Biochemist: The target is an acyl carrier protein from Bacteroidota, the small protein that carries growing acyl chains during fatty acid synthesis. The sequence may be one domain of it. The target reads: MENFKKTFDKLLIDTLGISQEDIKFDVHFTNDLGADSLDLVELTIEFEKVFKITIPDKDVEQLQTIGDVESYLKKQVELCLKY
The binder is a nanobody of 118 residues, which makes contact mostly through its loops, CDR1 to CDR3. Both chains are numbered sequentially. The starting binder reads: QVQLQESGGGLVQAGGSLRLSCAASGSISSIYATGWYRQAPGKEREFVAAIFPGDIIAYADSVKGRFTISRDNAKNTVYLQMNSLKPEDTAVYYCAVIDLRNPELRYWGQGTQVTVSS

Co-folded model of the target and the binder:
């Protein structure tokens, strides 16, 4: 997929105020980046807005690392293509 | 309801180029994914290319490097530039608009024939 990583990384940088070098697959939002609950709500809202999706609360609870979110969003895009 | 108007199909020599257009009603091209699919006689419809919100782009392996999908939001139109065409690209090409929040909701064009002669 073209531009996925660019769009994804920019959203993290703009929303969390982190740098490009902080963006690694196994980085935990709360434990490693110190994100609080407001940061996580803002992040979820921005992902939904930019990717034009709805992320159910049950799925949000399972998204603890940068890699979890990246894999989830890639899966949602790929499911749209299979039809 | 989404209305789609496809154009740009035709007959072309192998190695040639065509540009397909999919014009959608209203300002929906920036909100939905738009995809191109194709169906050759006796074959199942297959994915060709798609453009998503945020300009995320996917291609089928068979067309990577030869086809380019793009979007003009001012015209609510998605284009498929098809270069280095081969006889195996011969098919009816369909445009689809996909609601990413309800991906079962797809709106299809009627298709445009692309024929590549050797």
């Amino acid at each position: 997929m073209e531009n996925f990583k660019k769009t994804f990384d920019k959203l993290l940088i703009d929303t969390l105020g982190i740098s490009q070098e902080d963006i690694k697959f196994d980085v935990h939002f709360t434990n490693d980046l110190g994100a609080d609950s407001l940061d996580l709500v803002e992040l979820t809202i921005e992902f939904e807005k930019v990717f034009k999706i709805t992320i159910p609360d049950k799925d949000v609870e399972q998204l603890q690392t940068i890699g979890d979110v990246e894999s989830y969003l890639k899966k949602q895009v790929e499911l749209c293509l299979k039809y | 309801q989404v209305q789609l108007q496809e154009s740009g199909g035709g007959l072309v020599q192998a190695g040639g180029s065509l540009r397909l257009s999919c014009a959608a009603s209203g300002s929906i091209s920036s909100i939905y994914a738009t995809g191109w699919y194709r169906q050759a006689p006796g074959k199942e419809r297959e994915f060709v290319a798609a453009i998503f919100p945020g300009d995320i782009i996917a291609y089928a392996d068979s067309v990577k490097g030869r086809f380019t999908i793009s979007r003009d939001n001012a015209k609510n139109t998605v284009y498929l530039q098809m270069n280095s065409l081969k006889p195996e690209d011969t098919a009816v090409y369909y445009c689809a608009v996909i609601d990413l929040r309800n991906p079962e909701l797809r709106y299809w064009g009627q298709g445009t024939q692309v024929t590549v002669s050797s």
What does the site look like?

Structural biologist: It joins the target's N-terminal end (Met1 to Phe4, and Thr7), the stretch from Glu48 to Thr54, and the C-terminal stretch from Gln76 to Tyr83. Much of it is greasy: Phe4, Val50, Phe51, Val77, Leu79 and Leu81. Lys52 and Lys82 add positive charge. Structures and outcomes here are all computed; nobody has measured binding.

Biochemist: Start with Gly54Pro, in CDR2. Does the mutant bind the target less well than the starting design?

Structural biologist: No, it is predicted to bind better, and becomes the running best. Gly54 makes a backbone hydrogen bond to the target's Thr7; Pro54 trades that for packing against Thr7. Nearby, the binder's Ile57 gains packing on Glu2, while Phe52 loses Cys80. Proline offers a nonpolar surface that glycine lacks, which probably helps.

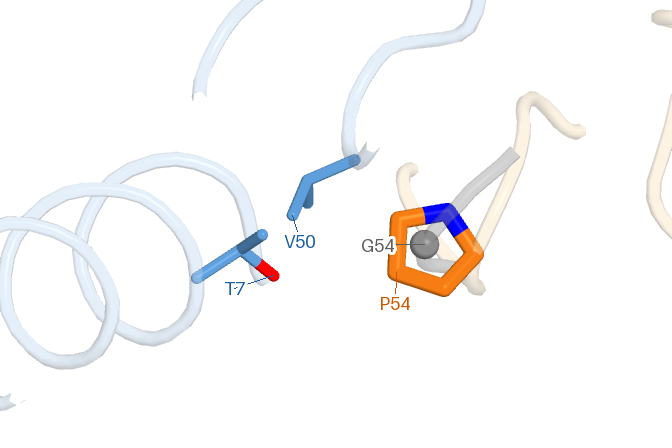
Gly54Pro in close-up, with the old side chain gray, the new one orange, and the target's Thr7 and Val50 blue. Dashes in these pictures mark polar contacts in a single prediction; a bond that most other predictions lack is treated as absent in the text.

Biochemist: Ala58Ile, also in CDR2. Relative to the running best, would it be expected to raise or lower binding?

Structural biologist: Neither; predicted binding is about unchanged, and the running best stays. Ala58 only grazes the target's Met1 and Leu81, whereas Ile58 packs on both and on Val77. The larger greasy side chain finds partners, but Pro103 in CDR3 loses Cys80, which may offset the gain.

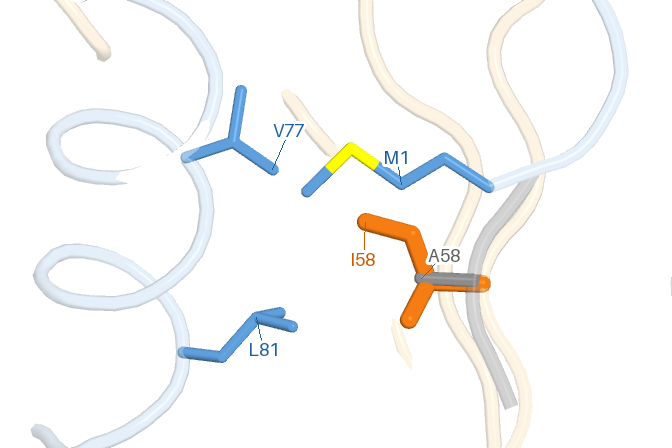
Ala58Ile in close-up, with the target's Met1, Val77 and Leu81.

Biochemist: Now Asp55Gly, beside Pro54. In terms of binding, an improvement or a regression?

Structural biologist: A regression, by prediction, so it is not kept. Asp55 bonds to the target's Asn3 through its backbone and packs on it too. Gly55 keeps the backbone bond but has no side chain to pack. Pro54 also loses Thr7, Ile57 loses Glu2 and Arg101 loses Ile53. The missing side chain is the likely root.

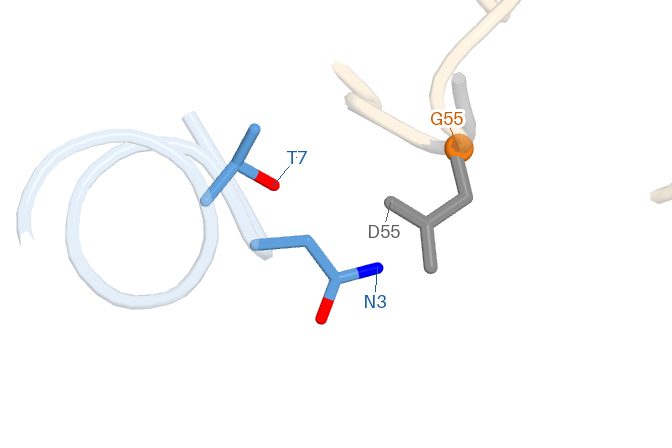
Asp55Gly in close-up, with the target's Asn3 and Thr7.

Biochemist: And Asp55Asn? Would that compromise the binder's hold on the target?

Structural biologist: Unlikely; the predicted hold stays about the same, and the running best stands. Asn55 keeps the backbone bond to Asn3, though not the packing, and Phe52 gains Cys80. Asparagine is close to aspartate in size and still polar, so the negative charge itself seems dispensable here.

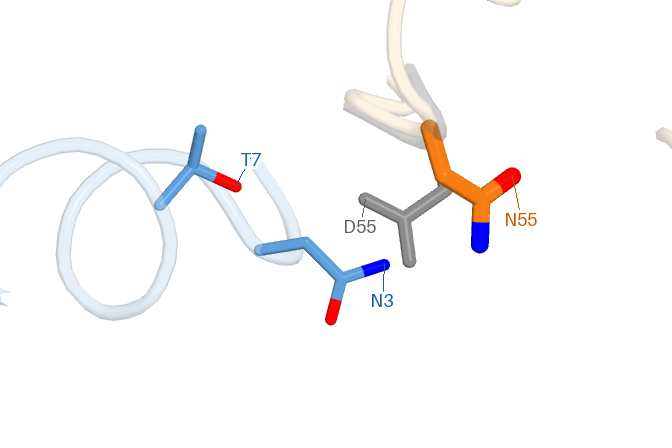
Asp55Asn in close-up, with the target's Asn3 and Thr7.

Biochemist: Asp55Phe puts a large aromatic ring there. An upgrade or a downgrade?

Structural biologist: A downgrade, and a large one in the predictions; it is dropped. The model no longer settles on a placement for this mutant, so there are no new contacts to read. A bulky, nonpolar ring in place of a small polar side chain probably doesn't suit the spot beside Asn3.

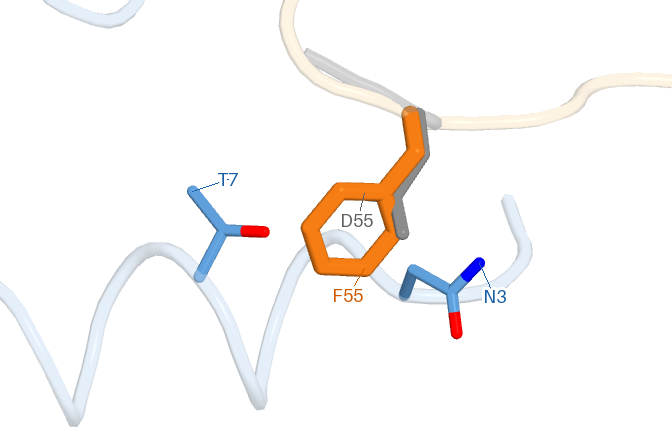
Asp55Phe in close-up, with the target's Asn3 and Thr7.

Biochemist: Next, a triple mutant: Asp55Gly and Ile56Val in CDR2, with Leu105Ile in CDR3. A help, a hindrance, or neither?

Structural biologist: A hindrance, by prediction, so none of it is carried forward. Gly55 again keeps only its backbone bond to Asn3. Val56, a little smaller than isoleucine, holds Met1 and Phe4 but loses Phe51. Residue 105 has no steady contact with the target either way. Asp55Gly is also worse alone, so it may account for much of this, but the other two changes aren't isolated.

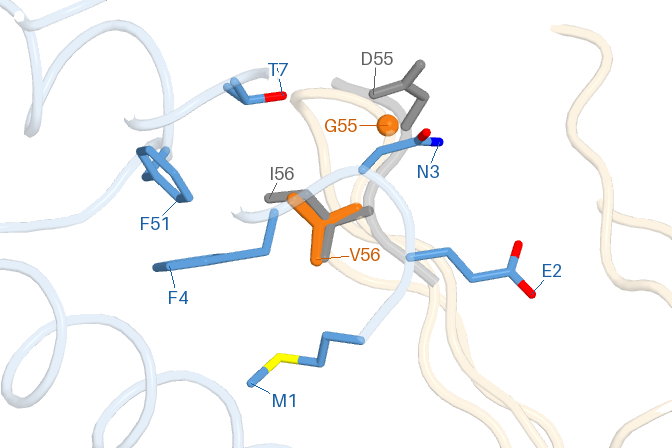
Asp55Gly and Ile56Val in close-up, with the target's Met1, Glu2, Asn3, Phe4, Thr7 and Phe51.

Biochemist: Back to position 54, with Pro54Asn. Does it bind less well than the running best?

Structural biologist: No, about equally well in the predictions, so the running best stays. Pro54 packs on Thr7; Asn54 instead uses its side chain to bond to the backbone of the target's Val50. Ala50 gains Leu81, while Pro53 loses Lys52 and Arg101 loses Ile53. The polar contact seems to make up for the packing.

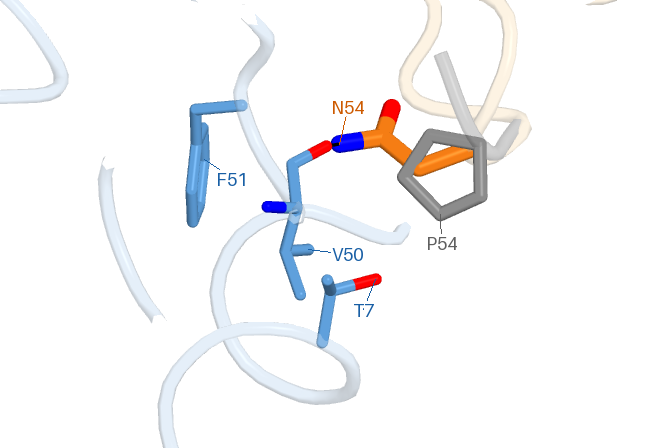
Pro54Asn in close-up, with the target's Thr7, Val50 and Phe51.

Biochemist: Asp55Met, then: a longer, greasy side chain. Is it expected to raise or lower binding?

Structural biologist: Lower it, most likely, and the change is not kept. Met55 retains the backbone bond to Asn3 but doesn't pack on it, and Ile57 loses Glu2. Phe52 gains Cys80, which evidently isn't enough. Asn55 loses the same packing at no predicted cost, so the polarity of the side chain may be what matters.

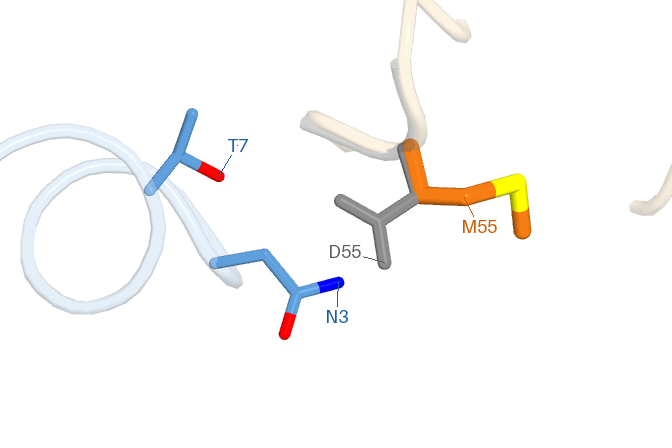
Asp55Met in close-up, with the target's Asn3 and Thr7.

Biochemist: Another triple: Phe52Arg in CDR2, with Ile98Thr and Arg101Lys in CDR3. An improvement or a regression?

Structural biologist: A regression, and a large one by prediction; all three are dropped. In the running best, Phe52 packs on the target's Val77 and Leu81, Ile98 just reaches Cys80, and Arg101 packs on Lys52 and Ile53. The mutant has no reliable predicted placement. Putting a charged arginine against greasy residues is a plausible cause, but the three changes can't be separated.

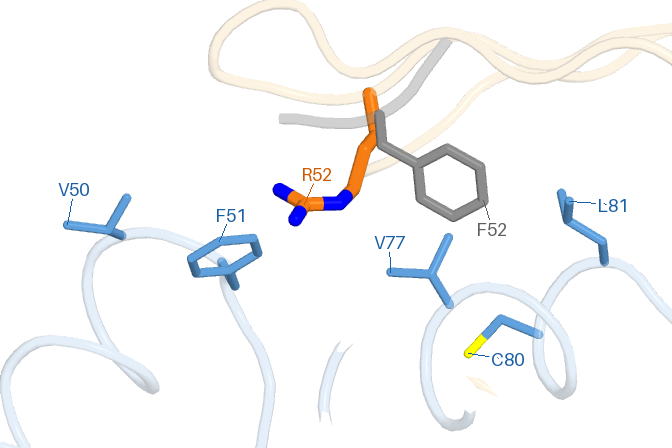
Phe52Arg laid onto the earlier design's pose, with the target's Val50, Phe51, Val77, Cys80 and Leu81.

Biochemist: Pro103Arg, in CDR3. Would it compromise the hold on the target?

Structural biologist: Unlikely; the hold is predicted to tighten, and this mutant is the new running best. Pro103 packs on Cys80. Arg103 keeps that contact, and its side chain also bonds to the backbone of the target's Gln76. Leu100 loses Cys80 and Arg101 loses Ile53, so the gain isn't free. The longer, polar side chain probably pays through the added bond.

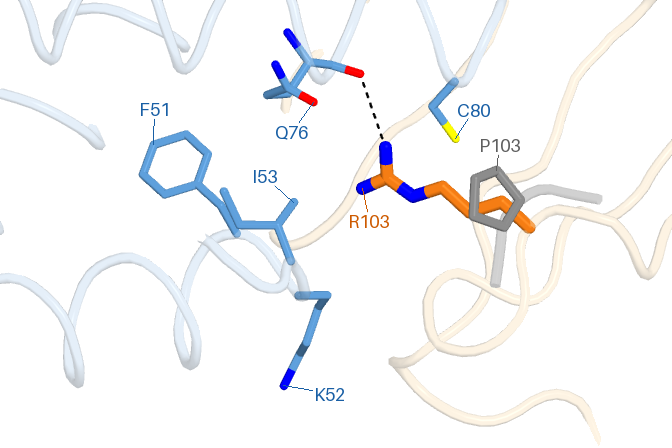
Pro103Arg in close-up, with the target's Phe51, Lys52, Ile53, Gln76 and Cys80.

Biochemist: On that background, Phe52Leu and Ile56Val in CDR2 come with Leu100Tyr in CDR3. An upgrade or a downgrade?

Structural biologist: An upgrade, by prediction, and all three changes carry forward. Leu52 keeps Val77 and gains Leu81, but gives up Phe51 and Cys80. Val56 still packs on Met1, Phe4 and Phe51, and Tyr100 on Lys52, as Leu100 does. Elsewhere, Pro54 gains Phe51 and Tyr32 gains Cys80, while Arg103 loses Cys80. The contacts don't show which change brings the benefit.

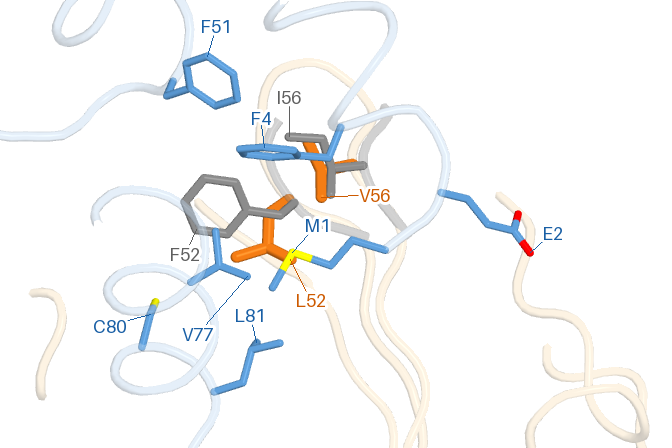
Phe52Leu and Ile56Val in close-up, with the target's Met1, Glu2, Phe4, Phe51, Val77, Cys80 and Leu81.

Biochemist: Tyr100Thr swaps that new ring for something small. Your verdict: a help, a hindrance, or neither?

Structural biologist: A help, according to the predictions, and the new running best. Tyr100 packs on Lys52; the side chain of Thr100 bonds to the Lys52 backbone instead. Arg101 regains Lys52 and Ile53, and Arg103 shifts its bond from the Lys52 backbone to Gln76. Tyr32 loses Lys52 and Cys80. A small polar side chain probably fits here and leaves its neighbors room.

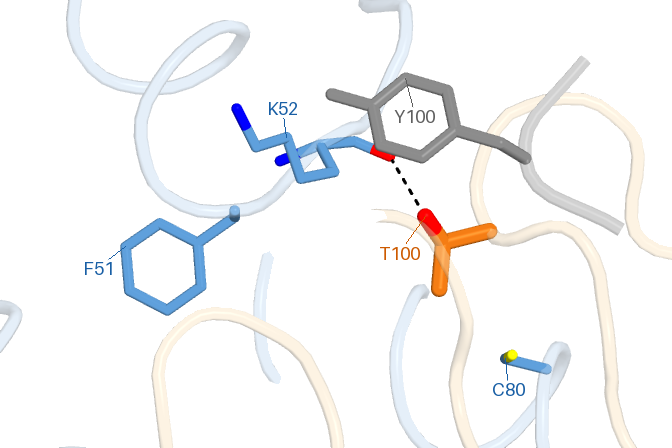
Tyr100Thr, with the old binder laid onto the new pose, and the target's Phe51, Lys52 and Cys80.

Biochemist: Ser30Asp, in CDR1, brings a negative charge toward Lys52. Does it bind less well?

Structural biologist: No, about as well by prediction, and the running best stays. Both Ser30 and Asp30 are at the fringe of the interface, with only marginal contact to Lys52. Arg106 loses its bond to the Leu79 backbone. The new charge is probably too peripheral to count for much.

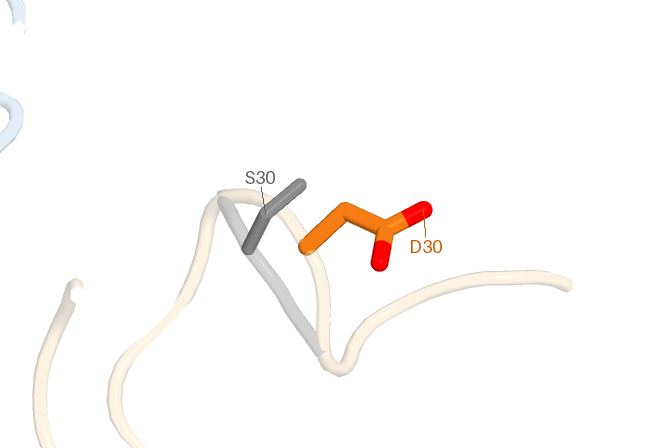
Ser30Asp in close-up, where no target residue is close enough to be drawn.

Biochemist: Pro54Ile keeps position 54 greasy. Raise or lower?

Structural biologist: Lower it, most likely, and by a lot; the change is dropped. Pro54 now packs on Thr7, Val50 and Phe51. Ile54 keeps the last two but loses Thr7. Leu52 and Ile98 both lose Cys80, and Asp55 loses its packing on Asn3. So a greasy side chain alone isn't enough; isoleucine's different shape may disturb the neighbors.

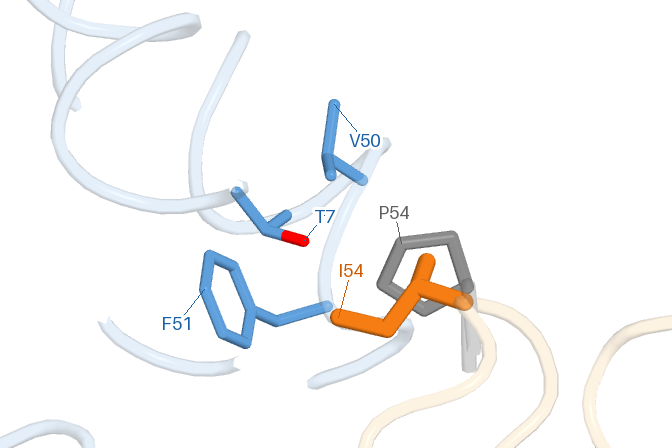
Pro54Ile in close-up, with the target's Thr7, Val50 and Phe51.

Biochemist: Pro54Ser goes small and polar. An improvement or a regression?

Structural biologist: A regression, again a large one in the predictions, and it is not kept. Ser54 bonds to the Val50 backbone through its side chain but loses proline's packing on Thr7, Val50 and Phe51. Tyr37 and Arg45 also lose Tyr83. Asn54 makes the same kind of bond and holds even, though on an earlier background, so the contacts don't fully explain the gap.

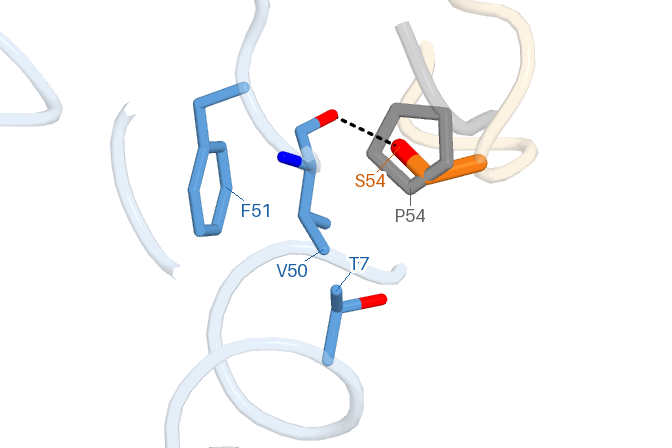
Pro54Ser in close-up, with the target's Thr7, Val50 and Phe51.

Biochemist: Leu52Ser and Ala58Thr in CDR2, plus Arg106Lys in CDR3. Would they compromise the hold?

Structural biologist: Yes, likely so, and the running best stands. Leu52 packs on Val77, Cys80 and Leu81; Ser52 hardly reaches any of them. Arg106 bonds to the backbone of Leu79, Cys80 and Lys82, but Lys106 only to that of Cys80. Thr58 does gain Leu81. The lost greasy packing and lost bonds both look costly, though nothing here separates them.

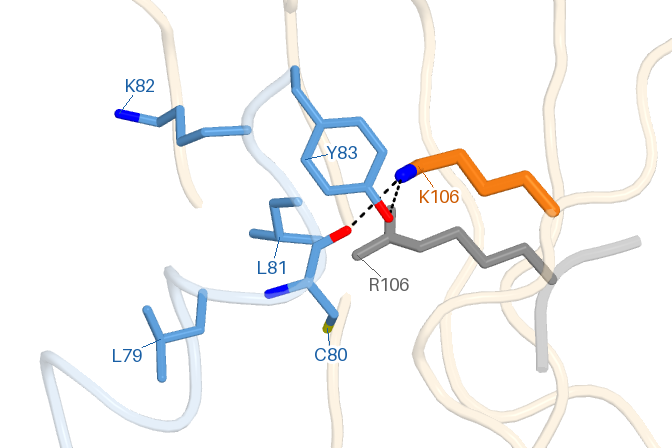
Arg106Lys in close-up, with the target's Leu79, Cys80, Leu81, Lys82 and Tyr83.

Biochemist: Ile57Asn in CDR2, with Thr100Trp and Arg103Ile in CDR3. An upgrade or a downgrade?

Structural biologist: A downgrade, and a large one by prediction; none is kept. Ile57 pairs backbone to backbone with the target's Glu2 and packs on it, Thr100 bonds to the Lys52 backbone, and Arg103 bonds to Gln76. The mutant gives no dependable pose to compare. Isoleucine can't replace arginine's hydrogen bond, and tryptophan is far bulkier than threonine, but the blame can't be divided.

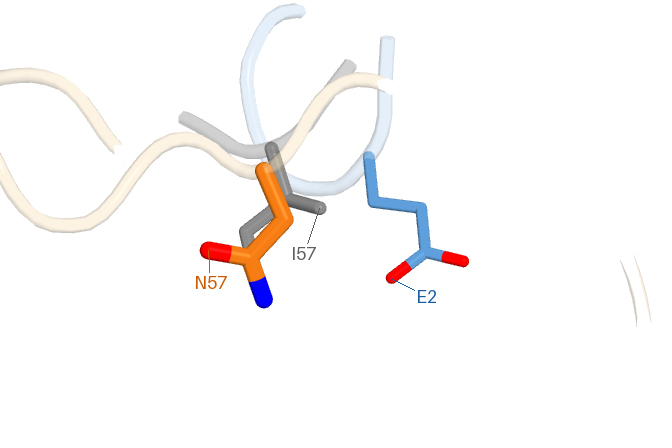
Ile57Asn in close-up, with the target's Glu2.

Biochemist: Val56Ile, Thr100Leu and Leu105Ile together. A help, a hindrance, or neither?

Structural biologist: A hindrance, by prediction, so all three are dropped. Leu100 packs on Lys52, Ile53, Val77, Cys80 and Leu81 but loses threonine's bond to the Lys52 backbone. Ile56 gains Thr7 and Phe51 and loses Phe4. Residue 105 again has no steady contact. Tyr37 and Arg45 lose Tyr83, and Leu52 loses Cys80. More greasy contact at position 100 doesn't rescue the mutant, and the changes remain unseparated.

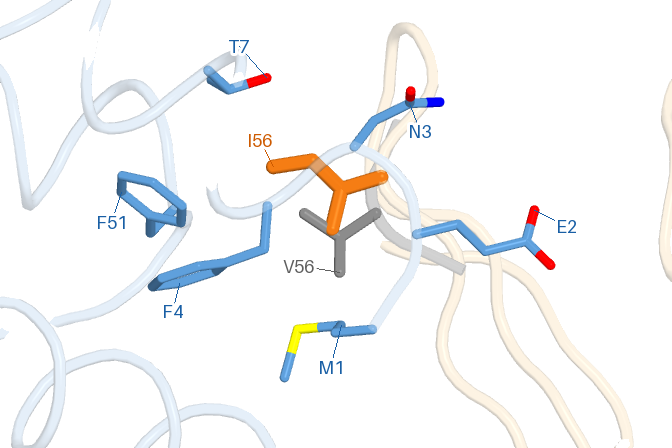
Val56Ile in close-up, with the target's Met1, Glu2, Asn3, Phe4, Thr7 and Phe51.

Biochemist: Leu52Asp, on its own. Does it bind less well than the running best?

Structural biologist: Yes, far less well in the predictions, and it is not kept. Leu52 packs on Val77, Cys80 and Leu81; with Asp52 the model finds no trustworthy placement. A negative charge facing that greasy patch is the likely problem.

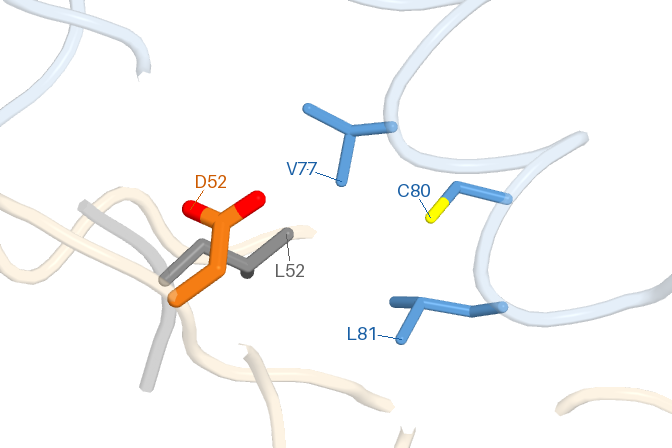
Leu52Asp in close-up, with the target's Val77, Cys80 and Leu81.

Biochemist: So which design stands at the end?

Structural biologist: The one reached with Tyr100Thr. It differs from the start by Phe52Leu, Gly54Pro, Ile56Val, Leu100Thr and Pro103Arg, and is predicted to bind far better than the start. Its sequence is: QVQLQESGGGLVQAGGSLRLSCAASGSISSIYATGWYRQAPGKEREFVAAILPPDVIAYADSVKGRFTISRDNAKNTVYLQMNSLKPEDTAVYYCAVIDTRNRELRYWGQGTQVTVSS

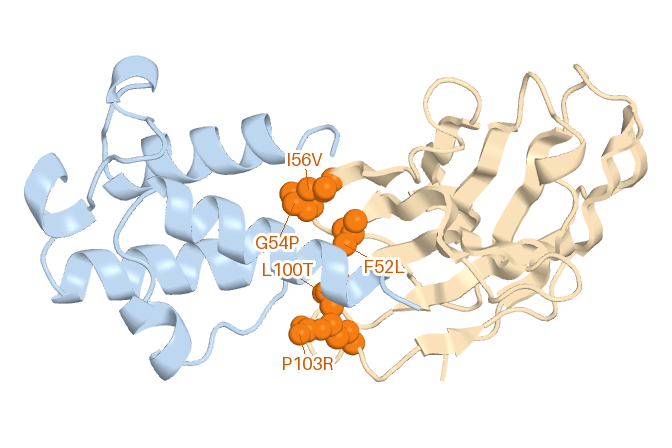
The whole final complex, with the target pale blue, the binder pale orange, and the side chains that differ from the start as orange spheres.

Biochemist: What does this target want from a binder, then?

Structural biologist: The predictions favor a greasy side chain at 52, against Val77, Cys80 and Leu81. Leucine and phenylalanine both serve; aspartate is very costly, and serine and arginine appear only in losing combinations. At 54 they favor proline. Asparagine matches it on an earlier background, but isoleucine and serine cost a lot.

Biochemist: And the rest of CDR2?

Structural biologist: Position 55 wants a compact polar side chain beside Asn3, aspartate or asparagine, not glycine, methionine or phenylalanine. Position 56 takes valine or isoleucine near Met1, with no clear preference, since neither swap is tested alone. Ile57 is worth keeping for its backbone pairing with Glu2.

Biochemist: CDR3?

Structural biologist: A small polar threonine at 100, bonding to the Lys52 backbone, is favored over tyrosine; leucine and tryptophan there appear only in losing combinations. Arginine at 103 reaches Gln76, and arginine at 106 holds the backbone of the C-terminal stretch; replacing either looks risky, though neither loss is isolated. Positions 30 and 58 tolerate the single changes tried, so they offer little leverage. Above all, avoid putting charge against the greasy patch or bulk beside Asn3.